The binder covered a face of the type 3 secretion system pilotin of Pseudomonas aeruginosa that was formed mainly by β-strands and adjoining loops. Aromatic and aliphatic side chains lay there among several arginines and a few acidic residues. All structures and outcomes described here were computed, and although plausible, they have not been verified by measurement.

Target sequence: QPAPMSPKVTVGGSVGGVSLQARQAQLRLRLYAVVQGRMQTIAERRYRVSGLPLRYAFDLEVDRLEGEALYLRTELSWVGVAAVQASAWQQVAAGVDERVRLVRRDCFPNCTAARPEERSGND

Starting minibinder, 87 residues: QGLSDLTDEEAETNILFLFSILIKRVKDPKLKREIEYYTATENFDNYAALIRIFRESSSYITDPKQKELMEALVKILERKDREQRAQ

In the starting design, T13, L16 and F17 of the binder's first helix covered target Y32, V34, M39, Y71 and W89. Binder E9, E12 and E42 formed salt bridges with target arginines, and the N-terminal loop rested against target R38. Each mutant was made from, and compared with, the running best. Residues below belong to the binder unless assigned to the target.

## Mutant 1: D5E, T13V

Following D5E and T13V, the complex was predicted to be more stable. In helix 1, V13 gave up threonine's hydrogen bond to target R73 but stayed against target Y32, M39 and W89, largely nonpolar neighbours that probably suited a methyl group better than a hydroxyl. Loop position 5 made no lasting contact in either form. Both mutations were carried forward.

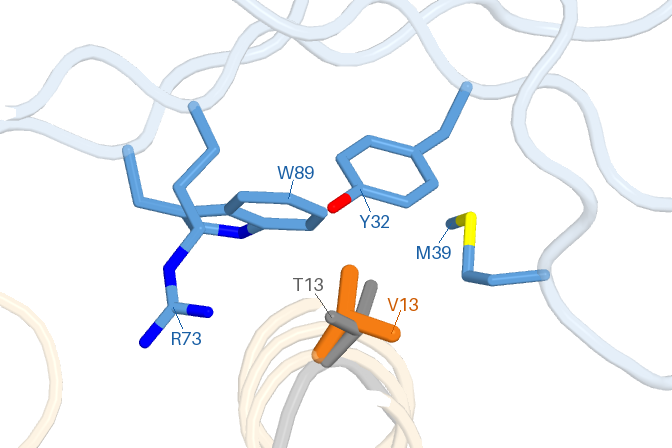
T13V beside target Y32, M39, R73 and W89, with the old side chain gray, the new one orange and target residues blue. Here and below, any dashes link polar atoms that lie close in one sampled model; only those that persist from model to model count as bonds in the text.

## Mutant 2: E12Q, F17V, E42K

Together, E12Q, F17V and E42K greatly weakened predicted binding and were discarded. The mutant could not be placed reliably on the target. Previously, E12 had paired with target R73 and R115, E42 had paired with target R73 and R105, and F17 had covered target V34 and M39. Removing two acids, adding a positive charge near arginines and shrinking a hydrophobic side chain could each have contributed.

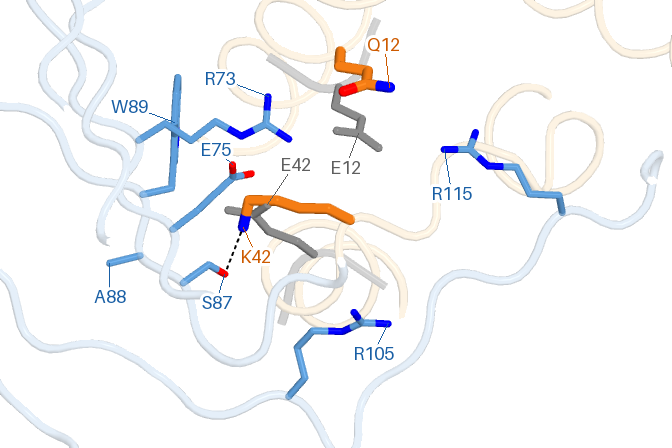
E42K and E12Q with target R73, E75, R105 and R115.

## Mutant 3: S20T, E42Q, F44L

In our computational screen, S20T, E42Q and F44L were predicted to strengthen binding. Loop residue Q42 exchanged glutamate's salt bridges for hydrogen bonds to target R73 and the backbone of target A88. The neutral amide may have helped by relieving repulsion from target E75. T20 preserved serine's contacts with target Y71 and W89, while position 44 still only grazed target R73. All three mutations were retained.

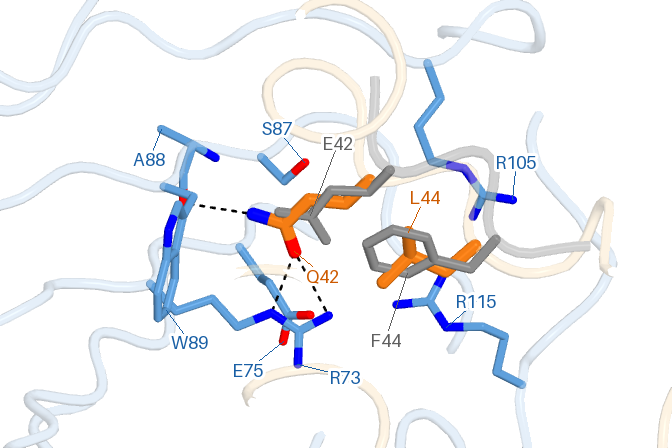
E42Q and F44L with target R73, E75, S87 and A88.

## Mutant 4: E9L, N14Y, L16Y

With E9L, N14Y and L16Y in helix 1, the modelled complex was far less stable, and the mutant was set aside. No reliable binding geometry emerged. The mutations removed the carboxylate that engaged target R30 and Y32 and the amide beside the backbone of target M39, and put a larger residue where leucine had met target R73 and W89. Their individual costs could not be separated.

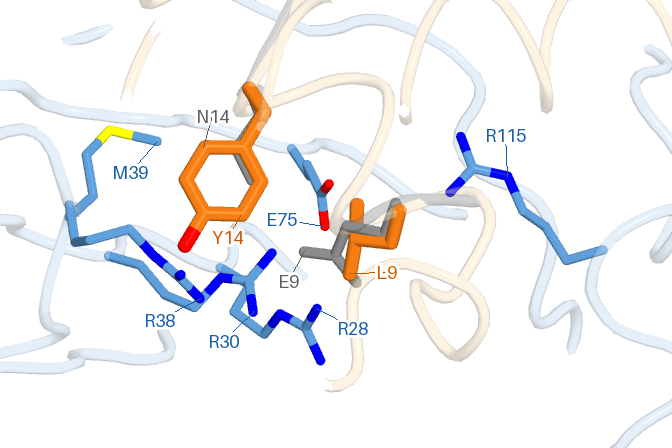
E9L and N14Y near target R30, R38 and M39, with the old binder superimposed on the new pose.

## Mutant 5: L6F, T39Y, A40D

L6F, T39Y and A40D slightly weakened computed binding and were not kept. F6 and Y39 maintained the contacts with target R38 and W89, respectively. In helix 2, D40 scarcely reached target V103, against which alanine had rested, suggesting that a carboxylate suited this nonpolar neighbour poorly.

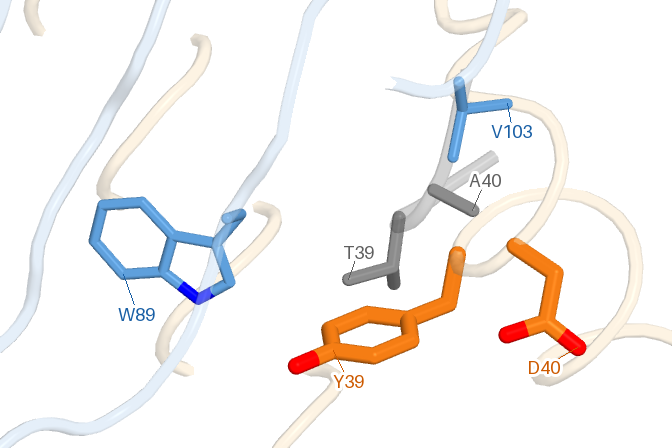
A40D and T39Y with target W89 and V103.

## Mutant 6: E5D, I23L, Q66E

E5D, I23L and Q66E were predicted to leave binding essentially unchanged, so the running best stood. These positions, in the N-terminal loop, helix 1 and helix 4, had no persistent target contact before or after, consistent with the neutral result.

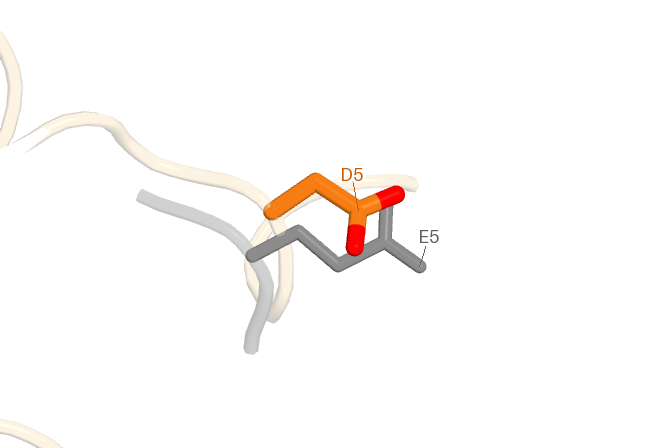
E5D, with no target residue close enough to be drawn.

## Mutant 7: V13Y, A40L, Q42F

Following V13Y, A40L and Q42F, the complex was predicted to be much less stable. Y13 lost valine's contact with target W89, and F42 lay against target R73 and E75 without glutamine's hydrogen bonds, although L40 still touched target V103. The binder shifted, and E9 lost its hold on target R30 and Y32. The added bulk probably did not fit the original arrangement, and the mutant was dropped.

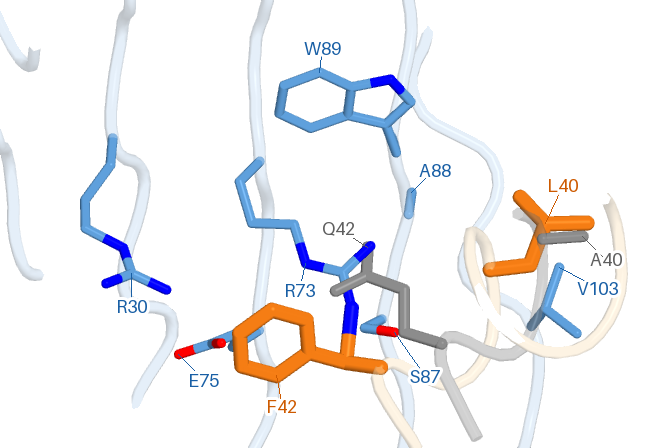
Q42F and A40L with target R73, E75, S87 and V103.

## Mutant 8: E9W, F17Y, Q42Y

E9W, F17Y and Q42Y sharply weakened modelled binding and were rejected. W9 lay against target R30 but could not form the former salt bridge, while Y17 kept phenylalanine's neighbours. Y42 hydrogen-bonded to target E75 in place of target R73 and A88. E12 also lost its salt bridges, so the new rings may have disrupted the wider polar network.

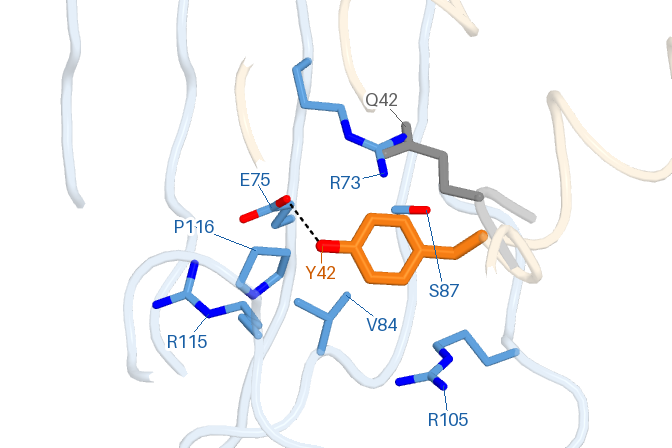
Q42Y with target R73, E75, V84 and R105.

## Mutant 9: T20S, Y37R, N43D

In the screen, T20S, Y37R and N43D were predicted to strengthen binding slightly. Loop residue D43 formed a salt bridge with target R105, which asparagine had only brushed, although it also lay near the like charge of target D106. That pairing may have outweighed two losses: S20 no longer touched target Y71, though it still bonded to target W89, and R37 lacked tyrosine's hydrogen bond to target D106. This mutant became the running best.

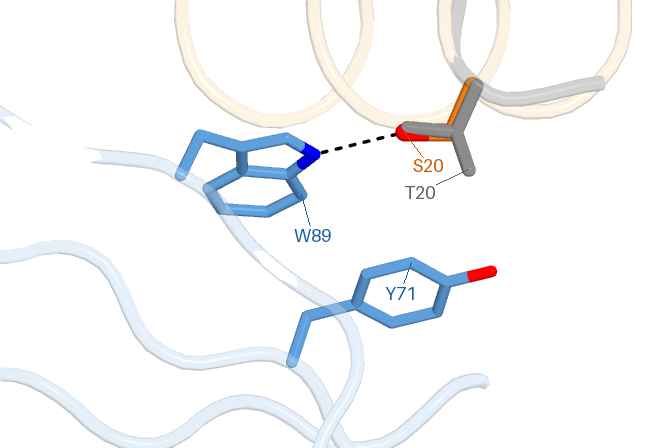
T20S with target Y71 and W89.

## Mutant 10: Q42Y, K80V

After Q42Y and K80V, the computed complex was far less stable, and neither mutation was kept. Y42 hydrogen-bonded to the target backbone at A88 and W89 but lost glutamine's bond to target R73. N14, L16 and F17 each lost a contact, suggesting that the ring was accommodated at the expense of helix 1. Position 80, in helix 4, remained outside the interface.

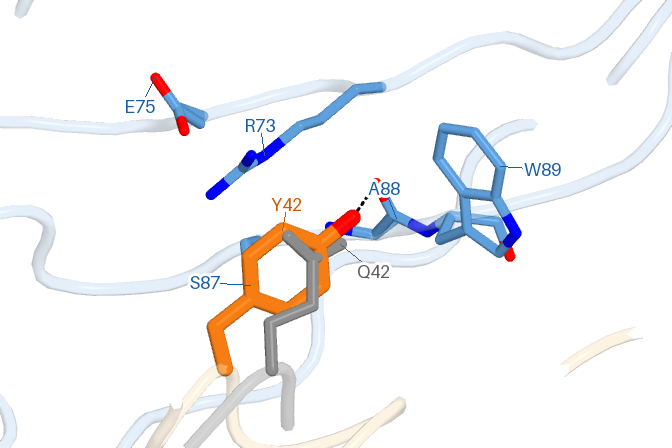
Q42Y with target R73, S87, A88 and W89.

## Mutant 11: Q1M, T39H

Q1M and T39H greatly weakened predicted binding and were discarded. M1 gained contact with target R38, and H39 in helix 2 added a hydrogen bond to target W89, which threonine had simply touched. These gains did not explain the outcome, although the loss of the contacts of L3, L16 and A40 with target R38, W89 (a backbone hydrogen bond) and V103 may have contributed.

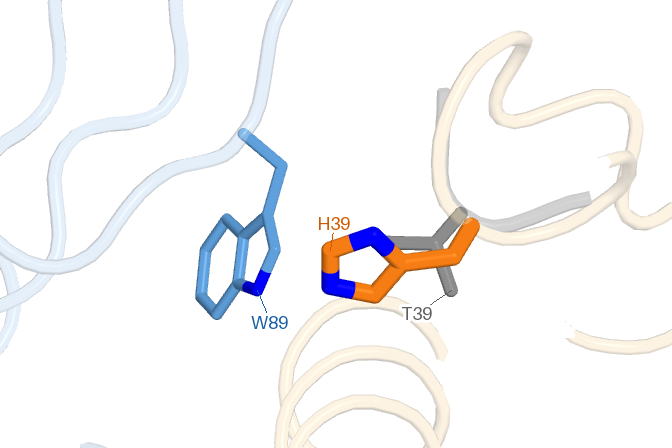
T39H with target W89.

## Mutant 12: A40D, D43N

A40D and D43N were predicted to weaken binding, leaving the running best in place. D40 kept alanine's contact with target V103 and gained a hydrogen bond from its backbone to target S87, whereas N43 gave up the salt bridge to target R105. The result was consistent with a useful charge at position 43, although D40 may have shared the cost.

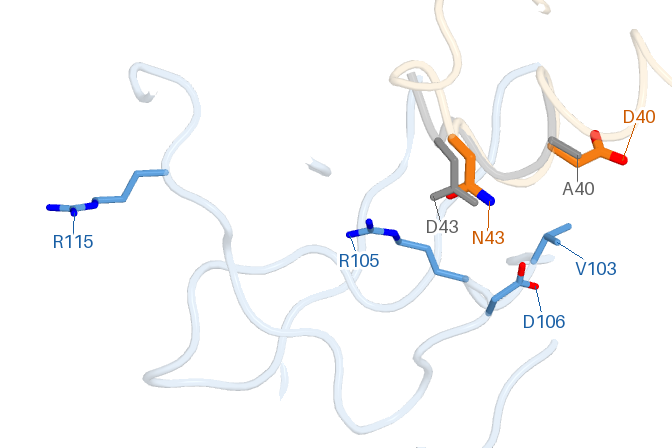
A40D and D43N with target V103, R105 and D106.

## Mutant 13: V13D, I51T

Following V13D and I51T, the modelled complex was much less stable. D13 formed a salt bridge with target R73 and a hydrogen bond with target Y32, but lost valine's contacts with target M39 and W89. Burying a charge there probably cost more than the new bonds returned. I51T, in helix 3, had no lasting target contact but could have affected the fold. Neither was retained.

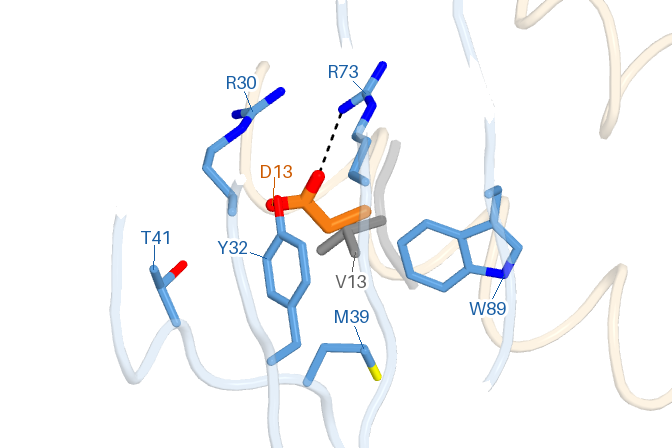
V13D with target Y32, M39, R73 and W89.

## Mutant 14: Q1S, Q42E

Q1S and Q42E weakened computed binding and were not adopted. E42 regained its salt bridge with target R73, but lost the hydrogen bond to the backbone of target A88 and again placed a negative charge near target E75. Position 1 made no persistent contact in either form, so the comparison suggested a preference for the neutral amide at position 42.

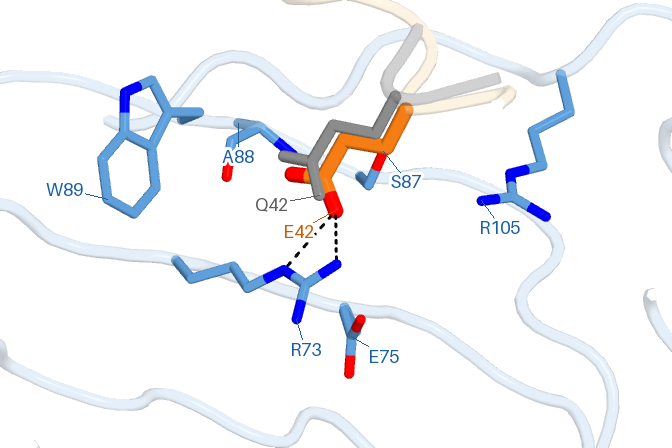
Q42E with target R73, E75, A88 and R105.

## Mutant 15: D8Y, T41N

In our screen, D8Y and T41N were predicted to leave binding about the same and were not carried forward. In helix 1, Y8 just reached target E118, where aspartate had made no lasting contact. In helix 2, N41 lost a hydrogen bond from its backbone to target S87 and only skimmed the surface. Both positions appeared peripheral.

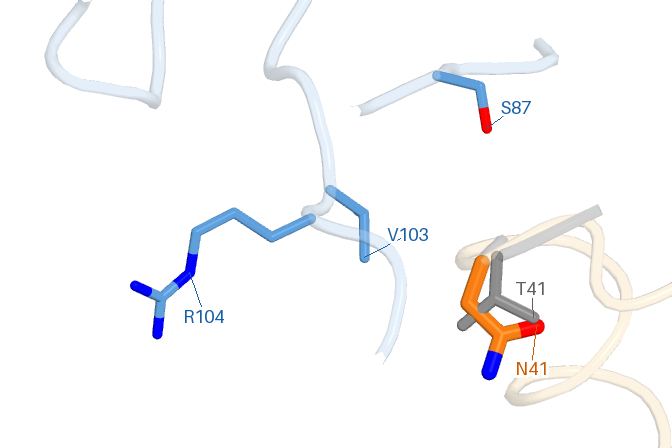
T41N with target S87, V103 and R104.

## Mutant 16: V13D, F17Y, K65R

With V13D, F17Y and K65R, the complex was predicted to be far less stable, and the mutant was rejected. D13 again traded contact with target M39 and W89 for polar bonds to target Y32 and R73. Y17 retained phenylalanine's partners, and R65 met target G37 where lysine had grazed target Q36. Aspartate was the likeliest cause, given mutant 13, but it was not tested alone.

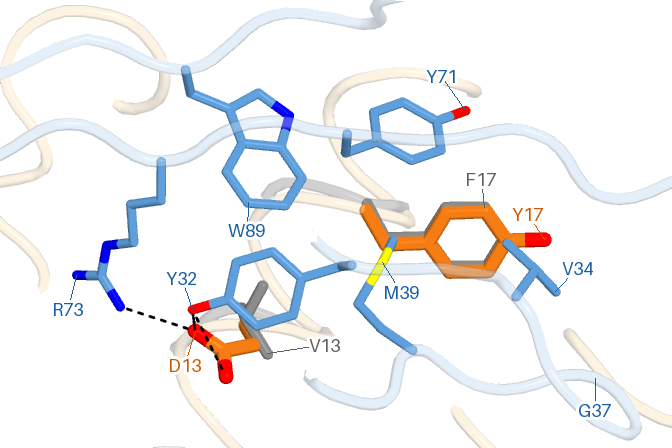
F17Y and V13D with target Y32, V34, M39, Y71 and R73.

## Mutant 17: K65D, E71Q

K65D and E71Q, both in helix 4, greatly weakened modelled binding and were dropped. Position 65 lost only a marginal contact with target Q36, and position 71 had none to lose, so their own contacts did not explain the result. Elsewhere, E9, F17 and S20 each lost a contact, possibly reflecting an indirect disturbance of helix 1.

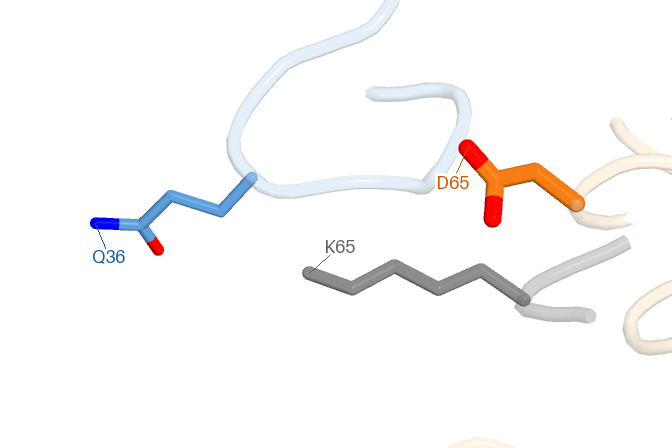
K65D with target Q36.

## Mutant 18: G2P, K24E

G2P and K24E were predicted to strengthen binding slightly, and both were carried forward. P2, like glycine, hardly touched target R38, and E24 in helix 1 lost a faint contact with target Q91. The backbone of Q1 gained a hydrogen bond to target R38, perhaps because proline restrained the loop, but the mutated residues' contacts offered no clear explanation.

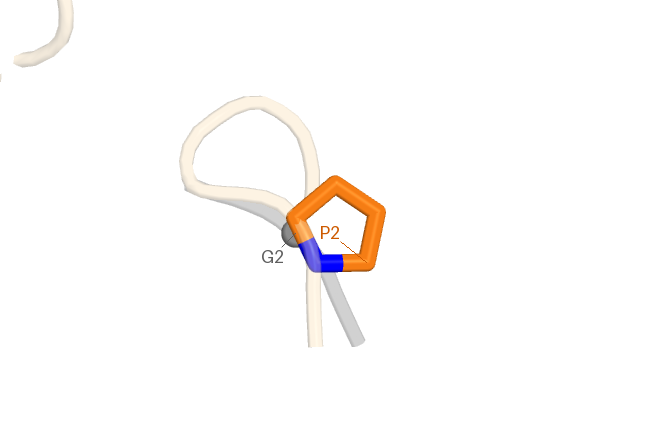
G2P, with no target residue near enough to be shown.

## Mutant 19: E5N, R37Y

Following E5N and R37Y, the computed complex was about equally stable, and the running best was unchanged. Position 5 still lacked a steady partner. In helix 2, Y37 restored the hydrogen bond to target D106 that arginine had lacked, with no evident net benefit.

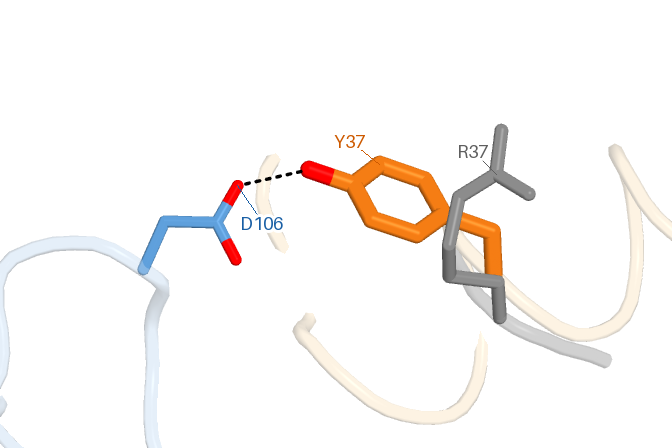
R37Y with target D106.

## The final design and the target's preferences

Mutant 18 was the best design overall and was predicted to bind far better than the start. It carried G2P, D5E, T13V, K24E, Y37R, E42Q, N43D and F44L, with position 20 restored to serine.

Final sequence: QPLSELTDEEAEVNILFLFSILIERVKDPKLKREIERYTATQDLDNYAALIRIFRESSSYITDPKQKELMEALVKILERKDREQRAQ

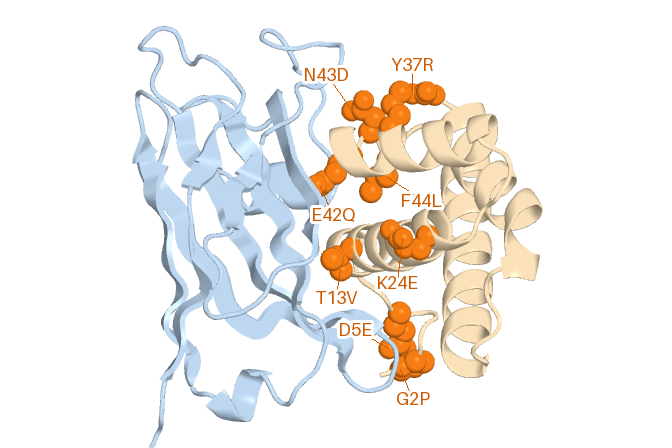
The whole final complex, with the target pale blue, the binder pale orange and side chains that differ from the start as orange spheres.

Because mutations were always combined, preferences at single positions remained inferences. The predictions favored a hydrophobic centre on helix 1, with compact V13 alongside L16 and F17, covering target Y32, V34, M39, Y71 and W89. Around it, they favored keeping acidic E9 and E12 opposite target R30 and R73, N14 at the backbone of target M39, and a small hydroxyl residue at position 20 beside target W89. In helix 2 and the following loop, they favored small T39 and A40 against target W89 and V103, neutral Q42 near the opposite charges of target R73 and E75, and, more tentatively, D43 beside target R105.

The predictions disfavored designs with aspartate or tyrosine at position 13, an aromatic or charged residue at position 42, or aspartate at position 40, as well as those lacking the acid at position 9 or 12. Overall, they favored side chains that matched the local size and polarity of the target over those that added a bond while displacing existing contacts.